Reshaping a minibinder against a bacterial deaminase

The target is 2-iminobutanoate/2-iminopropanoate deaminase from Novispirillum itersonii.

Target sequence: MRKNIVVNNGPNAAGHFSHAVVANGLVFVSGQIGMVPGTTTIPDNFAEQVRQCIRNMENILKQAGCDLSDIIKVNTYLSDATRFNEYNEVYKEFFSANAPARTTCAAGLIGVWIEMDCIALLPETAA

Starting binder: GYEEFIQKNKKYVEDLIKKVKNPKDKKKAEDLLNRIFEIQPDDINAYAAVFNRIKVDIAKDNPDLKKEAKALLKQLAKDYKKAIS

Co-folded model of the target and the binder:
């Protein structure tokens, strides 16, 4: 069964796609940038922009019934690949034990340093 | 809605960029604006991010435009809030 998630107090949805899609126990989170929820503010510090990006994914996951520890795949896109080590230090703050599968690459992002998406596995509900 | 937000804030940014005296800063802002409108993503947040970045960079690097750029950042947030409501 497919279910679309629209976040009320998180990052704002673009018009033509969902914040997340839930199907077959999997949560597919749309690409997130580090925009502060309900605003147009994007941190002008790289590490803080990464943290905000991850928090935006976390907020969507929580509304889908899971959290960061349920992530099984992370895709990360950086506008400046020379910042990979700096990104990785922030990443470790959130993903230390049972780290998900990961892809990180350079991309032609416009106006931001980072975009991330993820796939999470919903916890099995107890009967 | 979204198109009104995009076109209104495009004009604000274009008018601000015209006032930038430093050629490097002007080109950087023009390149960002041109790139987002060439791509035309179906994502209002992509446009908002670029509008935000241009105004922040101009405010930081051009003291003579700092007050105007900061006022336009407040207007951006207001227009965005209206567009997504």
């Amino acid at each position: 069964m497919r279910k679309n998630i629209v976040v009320n107090n998180g990052p704002n949805a673009a018009g033509h796609f969902s914040h997340a899609v839930v199907a077959n126990g999997l949560v597919f989170v749309s690409g997130q940038i580090g925009m502060v929820p309900g605003t147009t503010t994007i941190p002008d510090n790289f590490a803080e922009q990464v943290r905000q990006c991850i928090r935006n994914m976390e907020n969507i996951l929580k509304q889908a019934g899971c959290d960061l520890s349920d992530i099984i795949k992370v895709n990360t896109y950086l506008s400046d690949a020379t910042r990979f080590n700096e990104y990785n230090e922030v990443y470790k703050e959130f993903f230390s034990a049972n780290a998900p599968a990961r892809t990180t690459c350079a991309a032609g992002l416009i106006g931001v340093w980072i975009e991330m998406d993820c796939i999470a596995l919903l916890p099995e509900t107890a009967a | 809605g979204y198109e009104e937000f995009i076109q209104k804030n495009k004009k604000y940014v274009e008018d601000l960029i015209k006032k930038v005296k430093n050629p490097k800063d002007k080109k950087k802002a023009e390149d960002l604006l041109n790139r987002i409108f060439e791509i035309q993503p179906d994502d209002i947040n992509a446009y908002a991010a670029v509008f935000n970045r241009i105004k922040v960079d101009i405010a930081k690097d051009n003291p003579d435009l700092k007050k105007e750029a900061k006022a336009l950042l407040k207007q951006l947030a207001k227009d965005y809030k209206k567009a997504i409501s």

All structures and binding effects described here are computational predictions, and none has been tested by experiment.

Problem: Binder Asn62 sits in a loop and makes no consistent contact with the target. What does N62Q do?

Solution: Predicted affinity decreases sharply, and the variant cannot be placed reliably on the target. Contacts do not explain this, though the shorter asparagine may support the loop's shape.

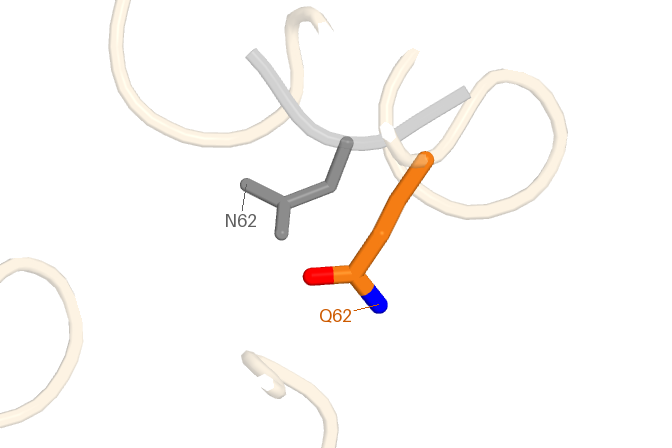
N62Q is overlaid on the earlier design's pose, with the old side chain gray, the new one orange, and no target residue (blue in these close-ups) near enough to show. Throughout, dashed lines are the polar contacts of just the one model drawn; the text counts only contacts that most of the models share.

Problem: Binder Lys55, in helix 3, has no lasting target contact. How does K55L compare with the starting design?

Solution: It is predicted to improve binding and becomes the best design so far. Leu55 makes no steady contact either, but binder Glu38 now rests against target Ile110. The benefit is probably indirect, perhaps from firmer packing among the binder's helices.

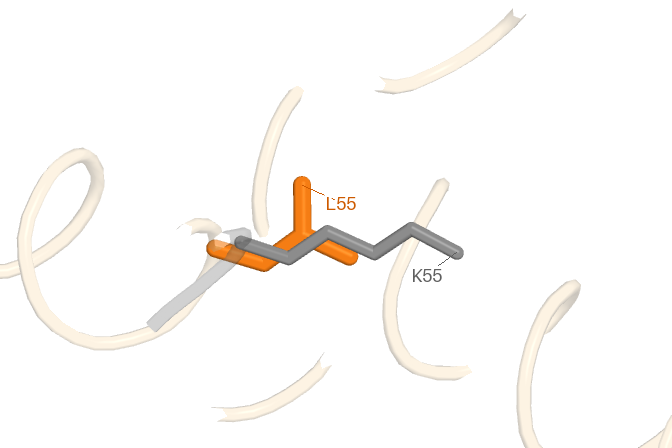
K55L is shown, with no target residue near enough to draw.

Problem: Binder Ile36, in helix 2, does not regularly touch the target. What follows from I36L?

Solution: Predicted affinity is about the same, so Ile36 stays. Leucine also lacks steady target contact, and the two similarly sized hydrophobic residues appear interchangeable here.

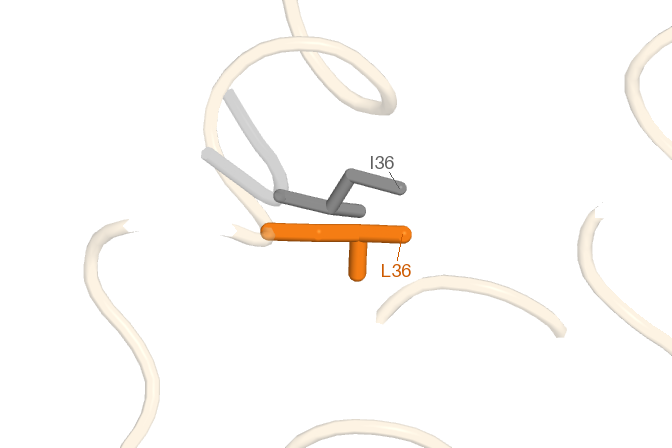
I36L is shown without target residues, as none lies close enough.

Problem: Binder Arg53, in helix 3, forms a salt bridge with target Asp44 and lies against target Gly111 and Trp113. How does R53Q fare?

Solution: It scores far below the best design so far. Gln53 keeps only the Gly111 contact, and binder Arg35 loses its hydrogen bond to the backbone of target Gly108. Shorter and neutral, glutamine probably lacks both the reach and the charge this site favors.

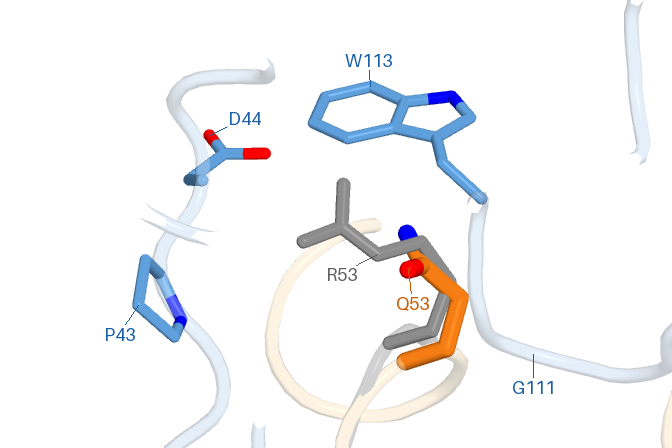
R53Q is shown with target Pro43, Asp44, Gly111 and Trp113.

Problem: Binder Tyr2, in helix 1, has no dependable target contact. What is the effect of Y2Q?

Solution: Predicted binding is essentially unchanged, and the replacement is not kept. Gln2 forms no steady contact, suggesting this position contributes little. Binder Asn52 gains a hydrogen bond to the backbone of target Thr40, without evident benefit.

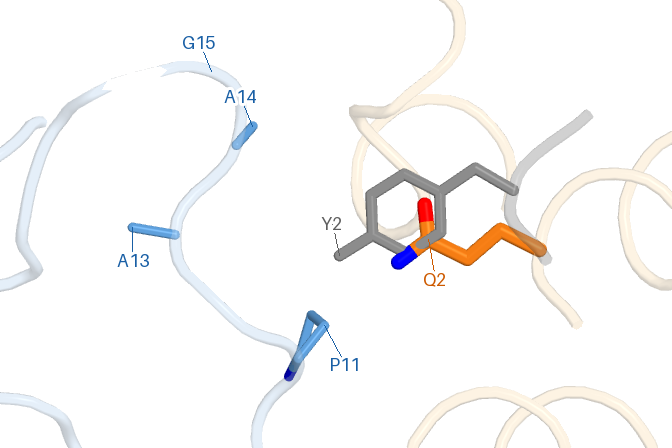
Y2Q is shown with target Pro11, Ala13, Ala14 and Gly15.

Problem: Binder Asn45, in helix 3, rests against target Met35. What happens with N45F?

Solution: It is predicted to impair binding. Phe45 meets target Pro11 and Ile33 instead, while binder Tyr80 trades target Thr39 for Met35. The bulky ring may disturb the fit, even though its new neighbors are hydrophobic.

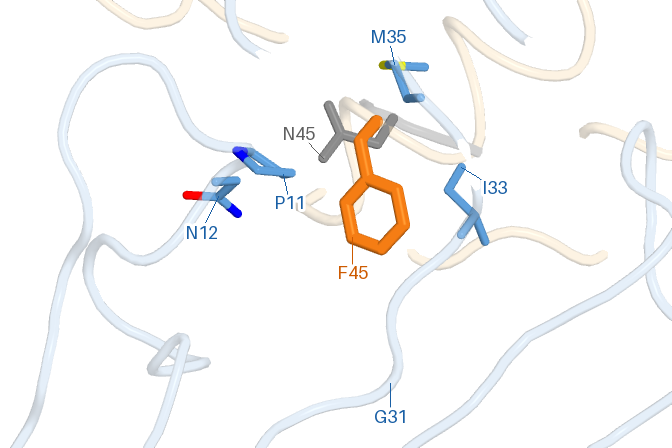
N45F is shown with target Pro11, Asn12, Gly31, Ile33 and Met35.

Problem: Binder Leu32, in helix 2, only grazes target Ile110 and Gly111. How does L32F compare?

Solution: Predicted affinity decreases steeply. Phe32 merely brushes the same residues, although binder Tyr2 gains contact with target Ala14 and binder Asn52 hydrogen-bonds to the backbone of target Thr40. These contacts do not account for the loss; the ring may crowd the binder's own core.

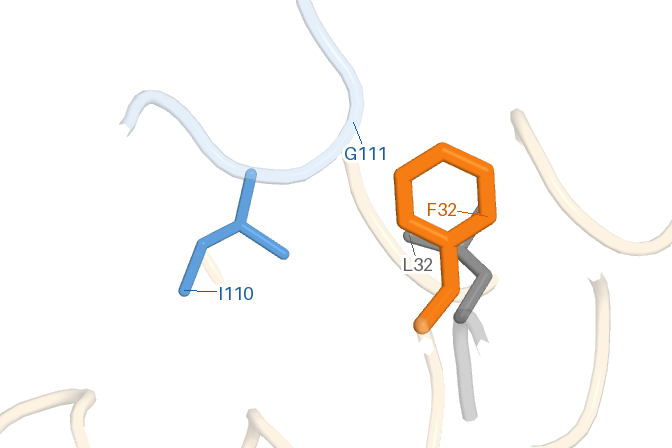
L32F is shown with target Ile110 and Gly111.

Problem: Binder Ile39, in helix 2, now touches target Ile110 only lightly. What does I39A do?

Solution: Predicted affinity increases, making K55L/I39A the best design so far. Ala39 still grazes Ile110. Binder Ile36 gains contact with Ile110, and binder Asp43 with target Phe17, while binder Glu38 leaves Ile110 and binder Arg35 loses its bond to target Gly108. The smaller side chain may let helix 2 settle more favorably.

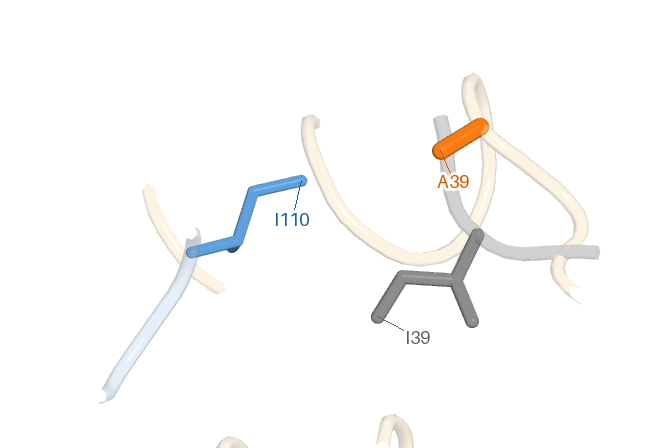
I39A is shown with target Ile110.

Problem: In K55L/I39A, binder Arg53 still pairs with target Asp44 and contacts target Gly111 and Trp113. How does R53Q fare in this background?

Solution: It is again predicted to impair binding severely. Gln53 only skims Gly111. Binder Ile44 gains contact with target Pro11, while binder Asp42 leaves target His16. Losing the salt bridge and the Trp113 contact is the likely cause both times.

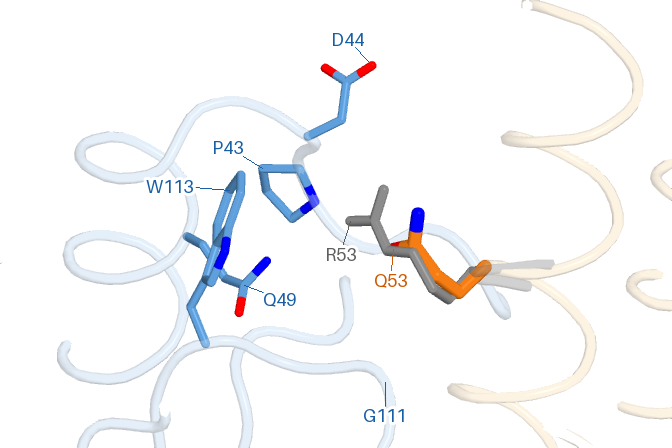
R53Q is shown with target Pro43, Asp44, Gln49, Gly111 and Trp113.

Problem: Binder Ala49, in helix 3, lightly touches target Ile33, Met35, Ile42, Gly111 and Val112. What follows from A49Y?

Solution: The variant scores far below the best design so far. Yet Tyr49 presses against all these residues and hydrogen-bonds to the backbone of target Ile110. Binder Asn52 also gains contact and a backbone hydrogen bond with target Thr40, and binder Tyr80 reaches target Met35. Tyrosine may overfill this hollow or strain the helix; added contacts need not mean a better fit.

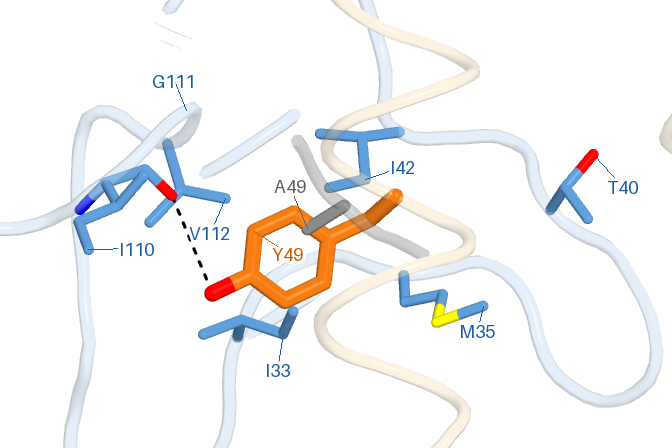
A49Y is shown with target Ile33, Met35, Thr40, Ile42, Ile110, Gly111 and Val112.

Problem: Binder Tyr2 now hydrogen-bonds to the backbone of target Asn12. What does Y2Q do here?

Solution: Predicted affinity hardly moves, and Tyr2 stays. Gln2 only brushes Asn12, so the bond appears dispensable, perhaps because water can substitute for it near the binder's end.

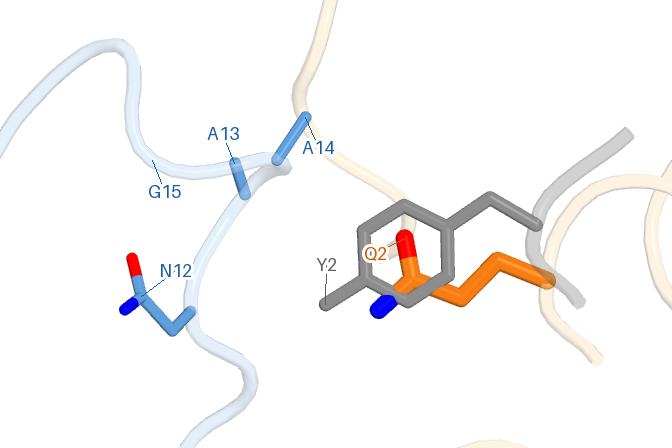
Y2Q is shown with target Asn12, Ala13, Ala14 and Gly15.

Problem: Binder Ile84, in helix 4, makes glancing contact with target Pro11 and Gly38. How does I84V compare?

Solution: It scores about level with the best design so far and is not adopted. Val84 grazes only Pro11. Binder Asp42 shifts from target His16 to Gly15, and binder Tyr80 leaves Gly38. This peripheral position seems to tolerate a slightly smaller side chain.

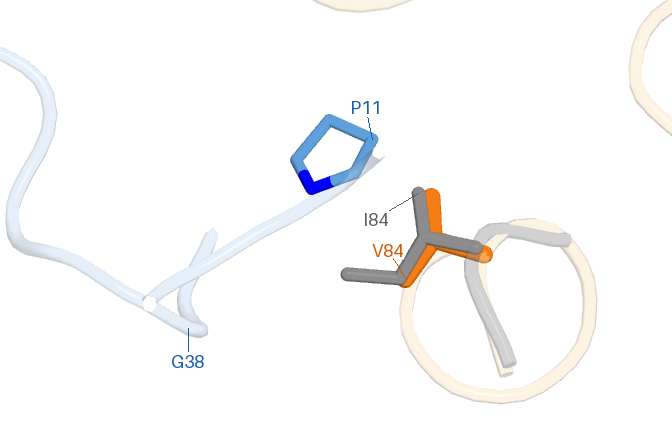
I84V is shown with target Pro11 and Gly38.

Problem: Binder Arg53 retains its salt bridge to target Asp44 and its contacts with target Gly111 and Trp113. What happens with R53H?

Solution: Predicted affinity decreases. His53 touches Gly111 and hydrogen-bonds to its backbone, but loses Asp44 and Trp113. Like glutamine, the shorter and mostly neutral histidine seems unable to do arginine's job, though the new bond may soften the loss.

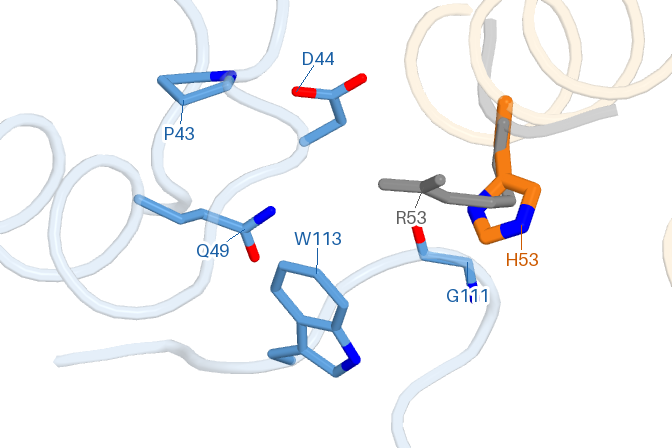
R53H is shown with target Pro43, Asp44, Gln49, Gly111 and Trp113.

Problem: Binder Asp43, in the loop before helix 3, lies against target Phe17. What is the effect of D43P?

Solution: It is predicted to impair binding. Pro43 holds no steady target contact, and binder Tyr80 loses target Gly38. Proline's rigid backbone may bend the loop away from Phe17.

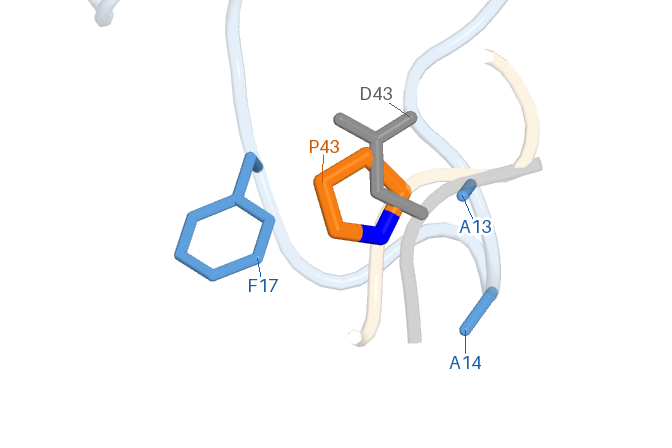
D43P is shown with target Ala13, Ala14 and Phe17.

Problem: Binder Arg35, in helix 2, now hydrogen-bonds to the backbone of target Leu109 and rests on target Ile110. How does R35F fare?

Solution: Predicted affinity decreases greatly. Phe35 keeps the Ile110 contact, but its ring cannot supply the hydrogen bond. The site probably favors arginine's combination of a nonpolar stem and a polar tip.

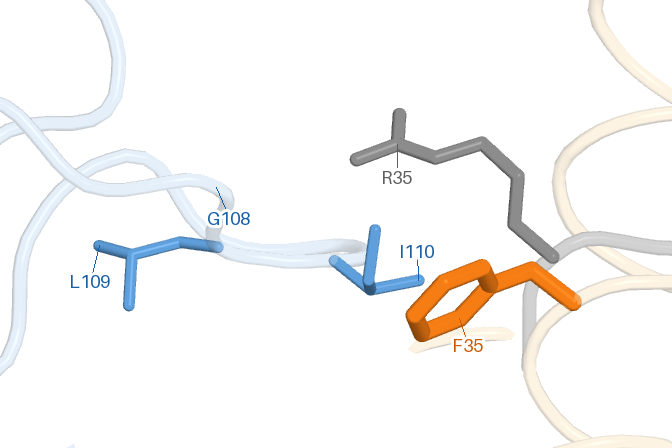
R35F is shown with target Gly108, Leu109 and Ile110.

Problem: Binder Leu76, in helix 4, sits against target Thr40. What does L76P do?

Solution: It scores below the best design so far. Pro76 only grazes Thr40, although binder Ala48 gains contact with that residue and binder Asn52 hydrogen-bonds to its backbone. Proline likely both distorts the helix and gives up leucine's reach.

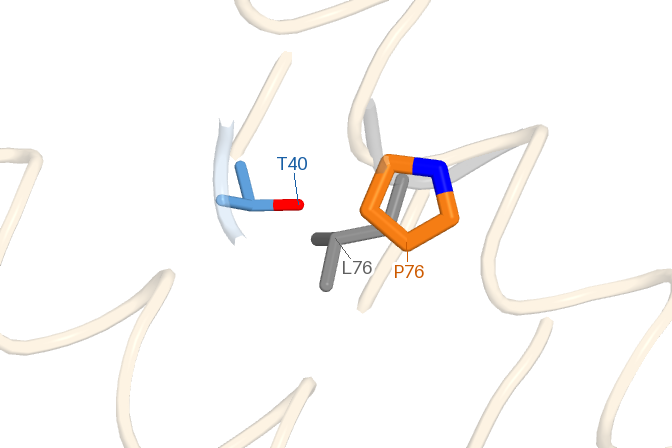
L76P is shown with target Thr40.

The best design overall is K55L/I39A, which scores far above the starting design and has a confidently predicted interface.

Final binder: GYEEFIQKNKKYVEDLIKKVKNPKDKKKAEDLLNRIFEAQPDDINAYAAVFNRILVDIAKDNPDLKKEAKALLKQLAKDYKKAIS

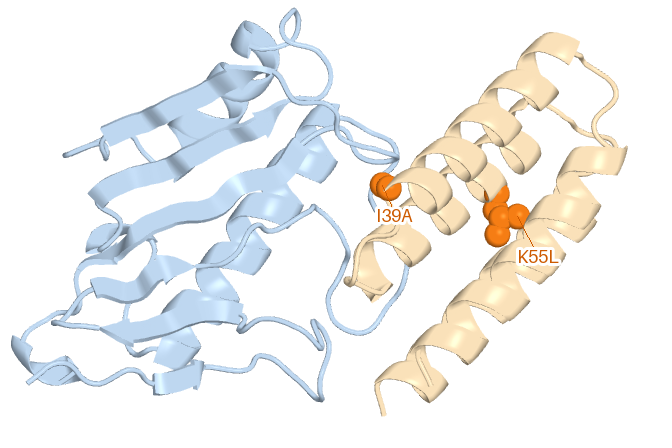
The final complex has the target in pale blue and the binder in pale orange, with side chains that differ from the start as orange spheres.

Against this target, the predictions favor a binder that grips loops. The clearest preferences are for arginine at binder position 53, spanning target Asp44, Gly111 and Trp113, and at position 35, bonding to the target backbone beside Ile110. Binder Ile36 and Val50 add hydrophobic contact with Ile110, binder Lys60 also pairs with Asp44, and binder Leu76 and Tyr80 cover target Gly38 to Thr40, although positions 50, 60 and 80 are never varied.

The predictions also favor alanine at binder positions 39 and 49, leucine at 32 and 55, asparagine at 45 and 62, and aspartate at 43. Positions 2, 36 and 84 tolerate the replacements tried. The changes to avoid are removing either arginine, placing the tested aromatic rings at 32, 45 or 49, introducing proline at 43 or 76, and lengthening Asn62 to glutamine.